User: What is the target, and where is the binding site?

Expert: It is a VapC family toxin from a type II toxin-antitoxin system of TACK group archaea. The site is mostly helical, with a few loop residues, and mixes charged and hydrophobic side chains.

User: Here is the target: MALILDTRFLIAHTFPPSDEGRRSIANFLSRISKEKLIIPSIVITEFMRVAGTRLGAEQARIKLKLWTARGAGVLSVDEETAFPAGELALRHKDIPIADVIIGAVAKQHKAAIITDDPHFKILNLKTVWYKRPDPISDRIEI

And the starting nanobody: DVQLVESGGGLVQPGGSLRLSCAASESILLYEEMAWYRQGPGEQRELVAVIALKTVSDYADSVKGRFTISRDNAKNMVYLLMSNLRPEDTAVYYCNRDVFSPWGQGTQVTVSS

Computed backbone of the complex, before any changes:
Amino acid sequence: MALILDTRFLIAHTFPPSDEGRRSIANFLSRISKEKLIIPSIVITEFMRVAGTRLGAEQARIKLKLWTARGAGVLSVDEETAFPAGELALRHKDIPIADVIIGAVAKQHKAAIITDDPHFKILNLKTVWYKRPDPISDRIEI
Amino acid sequence: DVQLVESGGGLVQPGGSLRLSCAASESILLYEEMAWYRQGPGEQRELVAVIALKTVSDYADSVKGRFTISRDNAKNMVYLLMSNLRPEDTAVYYCNRDVFSPWGQGTQVTVSS
């Protein structure tokens, strides 16, 4: 299964909330080590703004490049994705445009999203997270 | 909590080399990433190099091509091989798993012109 790295997960990995959080993230990454990882290019932009504010641009870039060096693929948003993203945005005007674009990438690739952001469930997308309630998304029902 | 002890610093001439060592009190297999940081006189602490479990690594632009990070998981050691040292590399060097974990004493590197 392909897994999309959302900005919220990249931030949690970079700034773990606690020692317990750090360990949970490491265990989660071990459990998904064989899965294909995808970073939508808009996530790079968001991560640079958020992490760069605290670490500076160089450290934020290093953190992102380490993900691609681990084998994560970066996906640009091209016309084939942009038009479906626009249609999705028209149906979900209250969802931030960045989340809609990430969601369109997820639909196109039949991927789950590593995130705790509830917007993706509104978009009818599968999500997973690293901590309780269980990061296995099938057990997180509304 | 993990204890990280840095060593291998010293006084070196420009163009010289040093190897820094970081000994951990527990298995470093528990840490997905390990890093070296440095803090020069009057400067903020900055990231120098980072290495992940699969030996994937990256560097600050200022040291790229001159410094090499490595890890020996069996010995619970992280290393920083510094080559072609310059006066601006003068700093206290620290290893850590992130900027939010407690810092050790560090090891002083002085590059004297």

How should I read the results?

Expert: Every structure and binding outcome is a computed prediction, not a measurement. Each candidate is compared with the reference, the best design so far. Numbering is sequential along each chain, not an antibody scheme.

User: Summarise the binding consequence of F100P.

Expert: Reduced predicted binding. In the binder's CDR3, F100 rests against target F15 and R54. Proline removes the aromatic ring and constrains the backbone, either of which might hurt, but the candidate cannot be placed reliably, so the cause is uncertain.

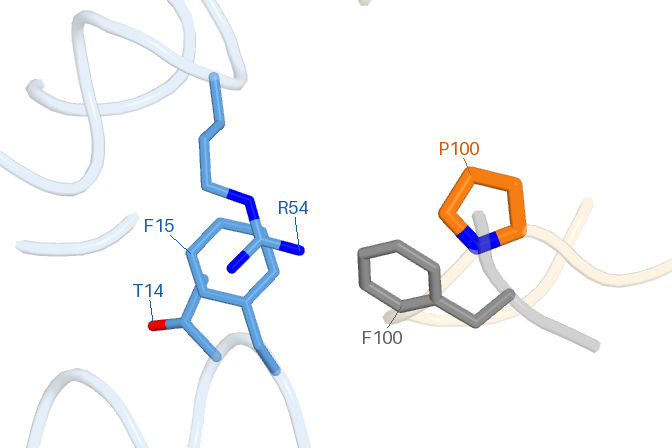
F100P beside target F15 and R54, with the old side chain gray, the new one orange and target residues blue. In every panel, a dashed line is a polar contact in that particular model; the discussion ignores those that don't recur across predictions.

User: Is binding lower or higher after E32Y+S101Y?

Expert: Much lower, by prediction. CDR1's E32 hydrogen-bonds to target H13 and forms a salt bridge with target R70, while CDR3's S101 grazes target R22. The tyrosines remove a charge and add bulk, but there is no trustworthy pose, and neither mutation can be blamed alone.

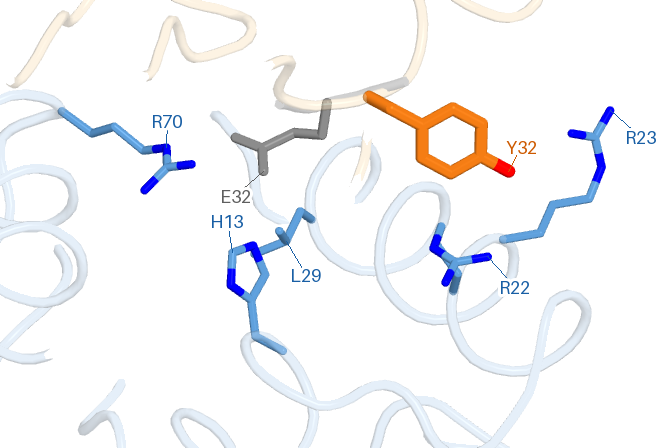
E32Y, laid onto the earlier design's pose, near target H13, R22 and R70.

User: Imagine a binder differing from the reference only by D58A. How would its affinity compare?

Expert: Far higher predicted affinity, making this the reference. CDR2's D58 lies against target I62, whereas alanine sits against target K65 and L66. Binder D61 gains a salt bridge to that lysine, and binder V56 reaches target R70. A small nonpolar residue probably avoids the cost of stripping water from a carboxylate beside this largely hydrophobic patch.

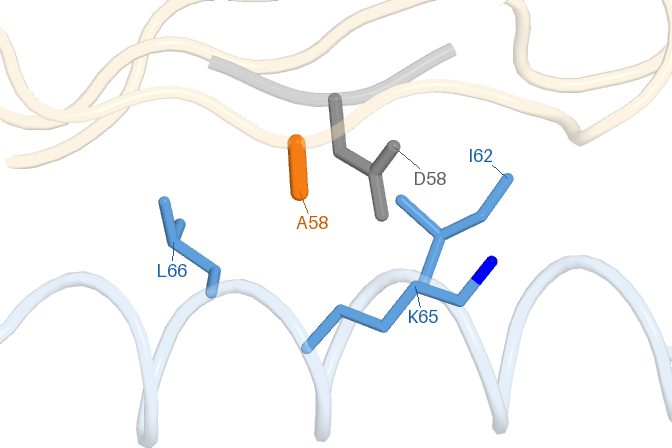
D58A with target I62, K65 and L66.

User: Would you expect K54P+F100N to destabilise the complex?

Expert: No, it is predicted to be stabilised, and both mutations carry forward. CDR2's K54 only brushes target S33, and proline makes no lasting contact. In CDR3, N100 keeps the contact with target F15 and adds hydrogen bonds to target R54 and the backbone of target P16. Binder E33 and R45 also gain hydrogen bonds, to target H13 and Q59 respectively. An amide offers bonds that a phenyl ring cannot, but the two mutations' contributions are not separated.

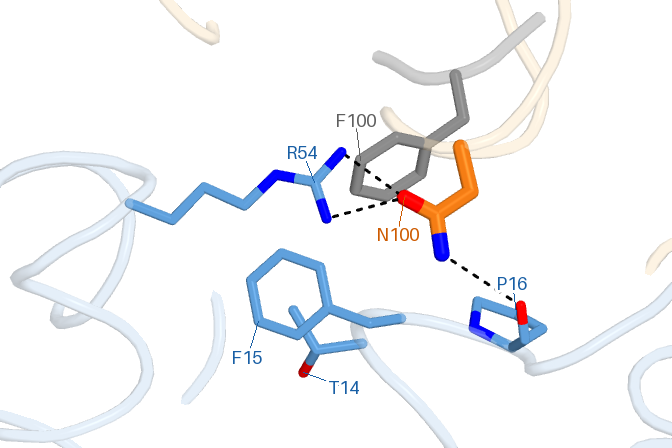
F100N with target F15, P16 and R54.

User: What does A52V do to affinity?

Expert: It reduces predicted affinity. CDR2's A52 touches target L66, and valine also reaches target R70. However, binder E33 loses its hydrogen bond to target H13, and binder E32 leaves target A26 and L29. The branched side chain may nudge CDR1 out of position.

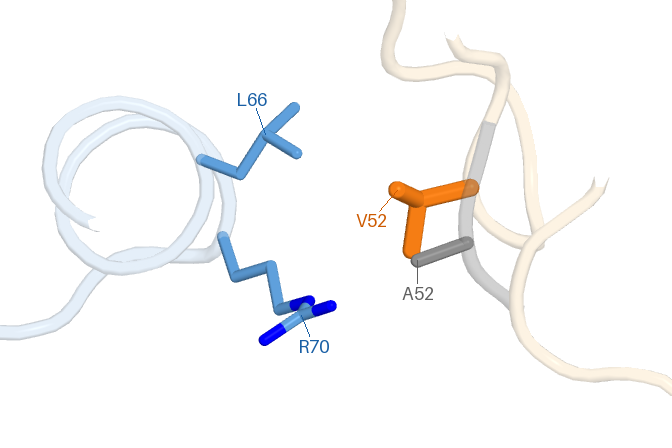
A52V with target L66 and R70.

User: Sum up the effect of Y31W on binding.

Expert: Essentially unaltered in the prediction, so the reference stays. CDR1's Y31 leans on target R22, while tryptophan meets target A26 and S30. Its neighbour E32 loses contacts with target H13, A26 and L29, so the larger ring seems to trade one set of interactions for another.

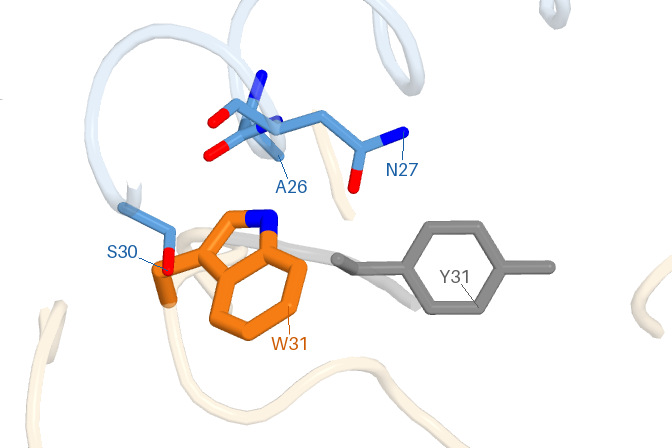
Y31W near target A26, N27 and S30, with the old binder laid onto the new pose.

User: Does binding go down or up with R97D?

Expert: Predicted binding drops sharply. CDR3's R97 forms a salt bridge with target D19 and lies against target R22, despite the two arginines' shared charge. Aspartate holds neither contact, probably because it is shorter and has the wrong charge for D19.

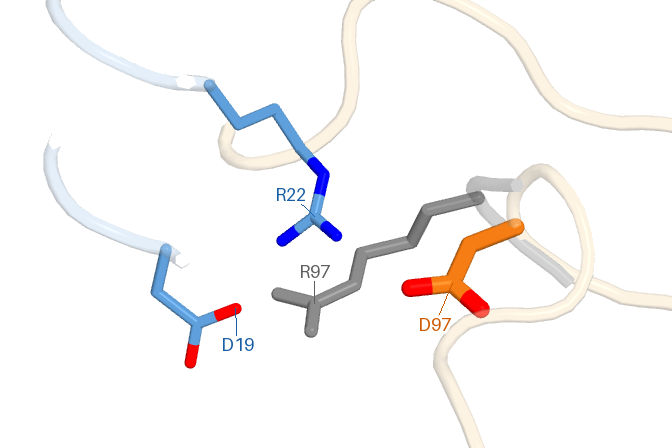
R97D with target D19 and R22.

User: Suppose the only difference is A58V. How does affinity compare?

Expert: Predicted affinity is comparable, and alanine stays. Valine at this CDR2 position retains target K65 and L66 and adds target I62, but binder D61 loses its salt bridge to K65. The changes may cancel, suggesting that either small nonpolar residue suits the patch.

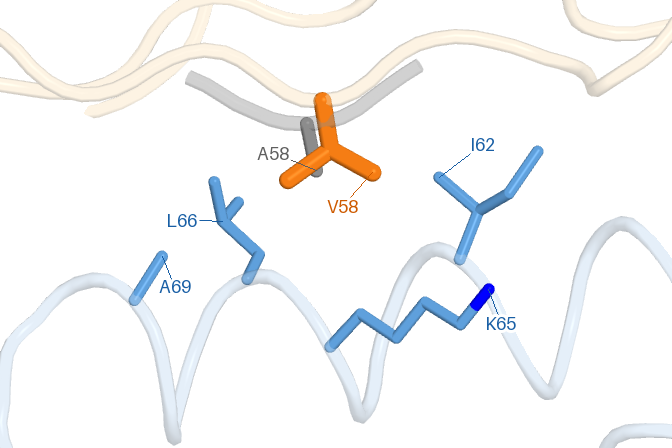
A58V with target I62, K65, L66 and A69.

User: Is D98M likely to destabilise the complex?

Expert: Yes, the modelled complex is less stable. CDR3's D98 touches target P16 and forms a salt bridge with target R22. Uncharged methionine lies against target K63 instead, and binder E33 loses its hydrogen bond to target H13. The new contact apparently cannot replace the charge pair.

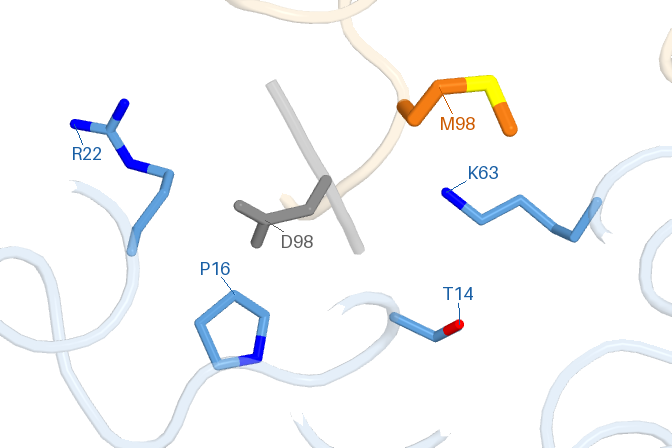
D98M with target P16, R22 and K63.

User: What does A52S+D98E do to affinity?

Expert: It greatly reduces predicted affinity. In CDR2, serine keeps alanine's contact with target L66 and adds a hydrogen bond to target R70. In CDR3, glutamate preserves the negative charge but loses both target P16 and the salt bridge with target R22. Its extra length may misplace the carboxylate, although neither mutation is tested alone.

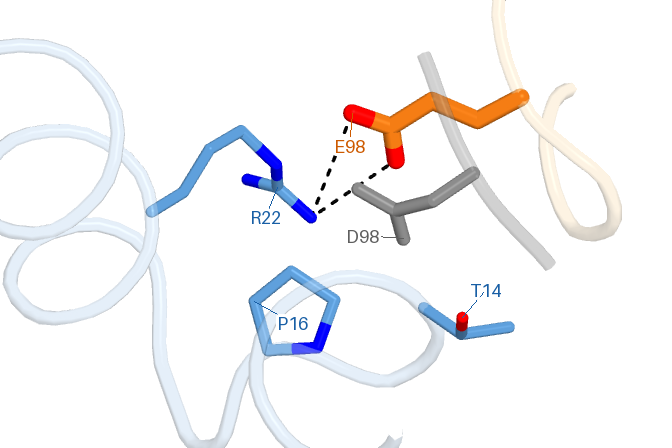
D98E with target T14, P16 and R22.

User: Summarise what L30Y means for binding.

Expert: Predicted binding is about the same, and the mutation is not kept. CDR1's L30 only skims target A26, and tyrosine finds no consistent partner, so this side chain seems to contribute little.

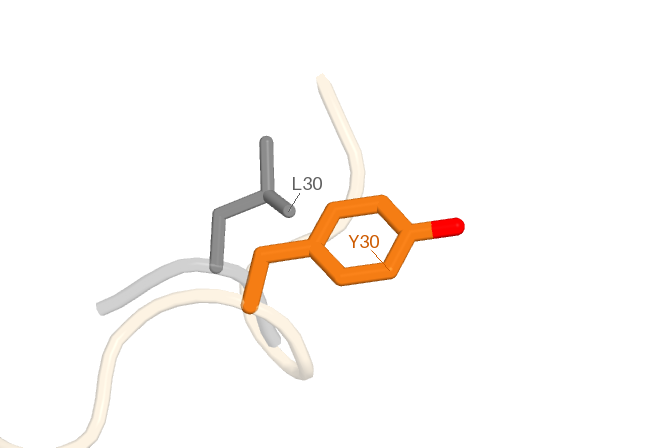
L30Y, with no target residue close enough to be drawn.

User: Is binding lower or higher after D98Y?

Expert: Far lower, by prediction. Like methionine, tyrosine gives up target P16 and R22 for target K63, and binder E32 and E33 lose contacts too. A bulky ring in CDR3 may compound the loss of the salt bridge.

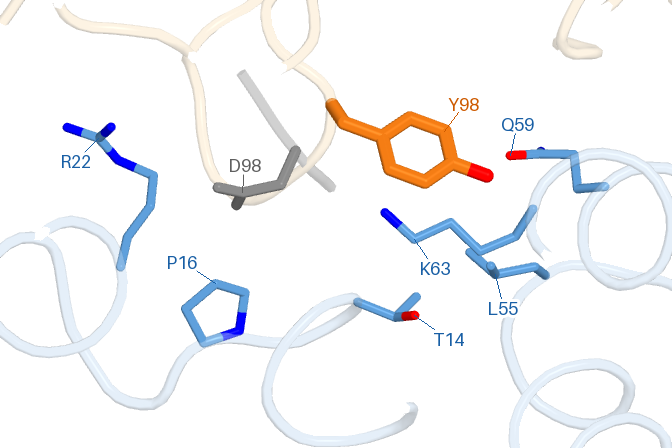
D98Y with target P16, R22 and K63.

User: Picture the reference with L29S. How would its affinity compare?

Expert: Higher predicted affinity, and this becomes the reference. The binder's L29, in CDR1, has no stable target contact, and serine only grazes target A26. Nearby, binder Y31 settles against target A26, L29 and S30, while binder E32 loses contacts with target H13, A26 and L29. The benefit looks indirect: a small polar residue may let the loop rearrange.

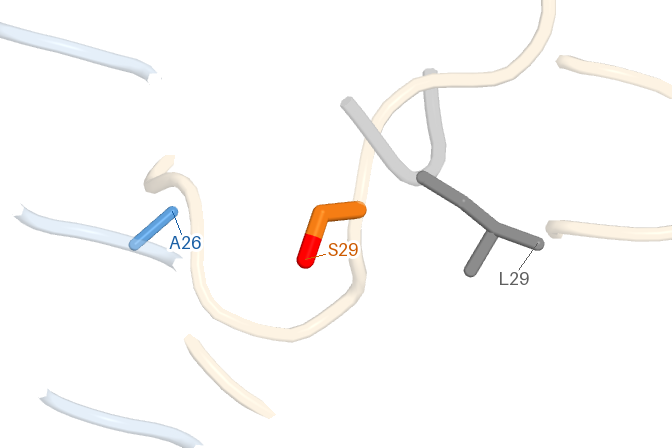
L29S with target A26.

User: Would you expect R97D+D98K to destabilise the complex?

Expert: Yes, the predicted destabilisation is large. Reversing both CDR3 charges removes the salt bridges to target D19 and R22. Binder D97 manages a backbone hydrogen bond with R22, binder K98 hardly reaches either partner, and binder N100 loses target F15 and P16. Net charge is unchanged, which suggests that the placement of the charges matters.

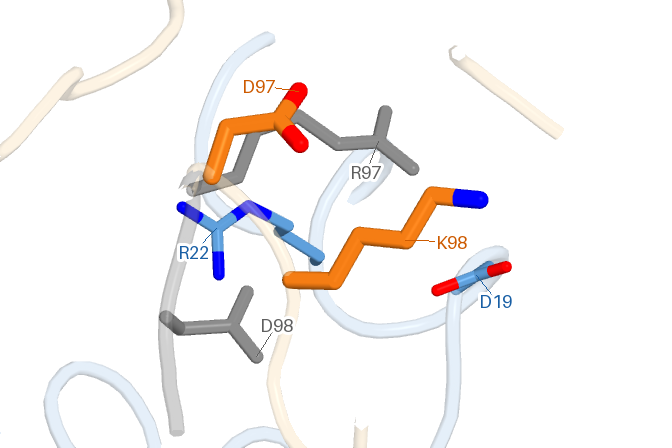
R97D+D98K near target D19 and R22, with the old binder laid onto the new pose.

User: How does R97E affect affinity?

Expert: It lowers predicted affinity sharply. Glutamate in CDR3 forms a salt bridge with target R22, as does binder E32, but the bridge to target D19 disappears, along with binder R45's backbone hydrogen bond to target Q59. Both acids fare badly at position 97, suggesting that pairing with D19 matters more than adding partners for R22.

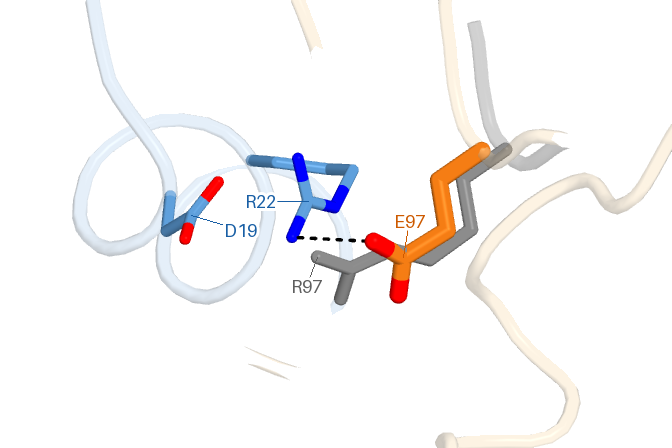
R97E with target D19 and R22.

User: What is the binding consequence of V56M?

Expert: Reduced predicted binding. CDR2's V56 nestles against target L66, A69 and R70, and methionine keeps only R70. Binder N100 also loses target F15. Compact valine probably fits this helical surface better than a long, flexible chain.

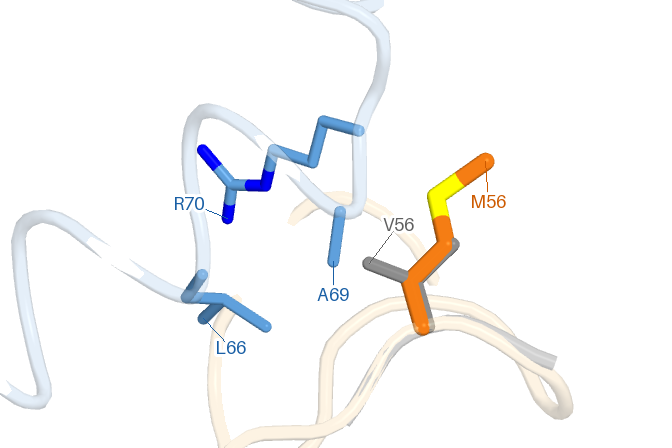
V56M with target L66, A69 and R70.

User: Is binding lower or higher after S29W+D98W?

Expert: Much lower, by prediction. In CDR1, tryptophan swaps serine's faint contact with target A26 for target R23. In CDR3, W98 abandons target P16 and R22 for K63, and binder N100 loses target F15 and P16. This resembles other bulky replacements of D98, although S29W may share responsibility.

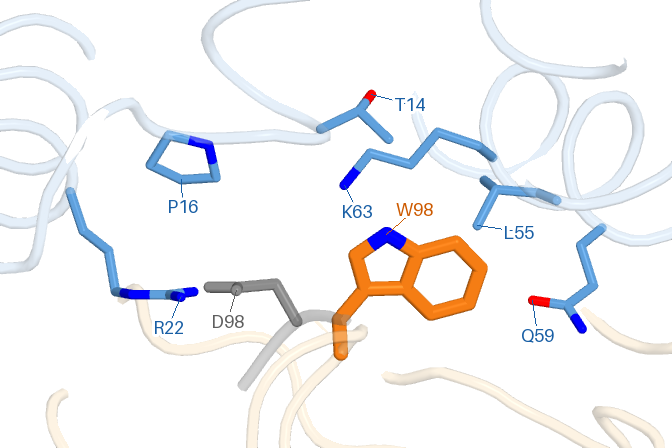
D98W with target P16, R22 and K63.

User: Imagine the present reference with D98M. How would its affinity compare?

Expert: Far lower predicted affinity. Methionine again exchanges target P16 and R22 for K63. This time binder R97 also loses its salt bridge to target D19, and binder N100 loses target F15 and P16. A new bridge from binder D61 to target R61 does not compensate. Wider disruption of CDR3 may explain the larger penalty with binder S29 present.

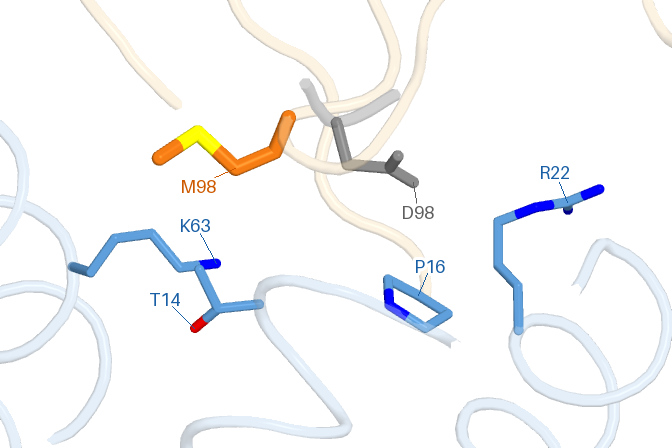
D98M with target T14, P16, R22 and K63.

User: Which design is best overall?

Expert: The one carrying L29S+K54P+D58A+F100N. Its predicted binding is far better than the starting design's, and its interface is modelled with confidence.

Its sequence is: DVQLVESGGGLVQPGGSLRLSCAASESISLYEEMAWYRQGPGEQRELVAVIALPTVSAYADSVKGRFTISRDNAKNMVYLLMSNLRPEDTAVYYCNRDVNSPWGQGTQVTVSS

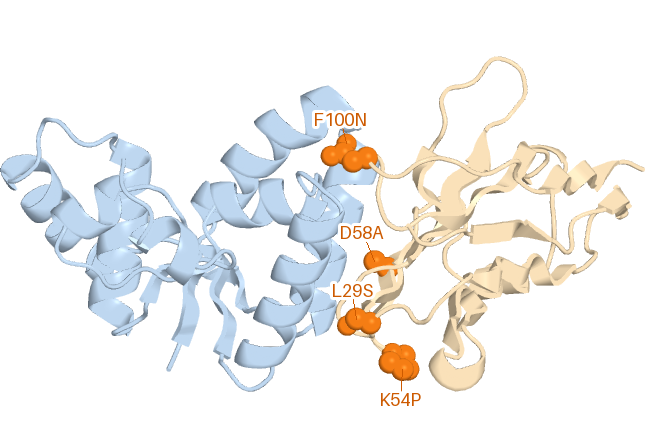
The final complex, with the target pale blue, the binder pale orange and side chains that differ from the start as orange spheres.

User: What does this target want from a binder?

Expert: The predictions favor precisely placed charges in CDR3: binder R97 facing target D19, and binder D98 facing target R22. Beside them, binder N100 touches target F15 and hydrogen-bonds to the backbone of target P16, though its benefit is seen only together with binder P54.

In CDR2 they favor compact nonpolar residues around target L66: alanine at 52, valine at 56, and alanine or valine at 58. In CDR1, serine at 29 seems to help Y31 lie against the target helix, while E33, never mutated here, forms salt bridges with target K63 and R70.

They argue against acids at binder position 97, replacing D98, aspartate at 58, and larger side chains at 52 or 56. Bigger aromatics at 30 or 31 bring no predicted gain.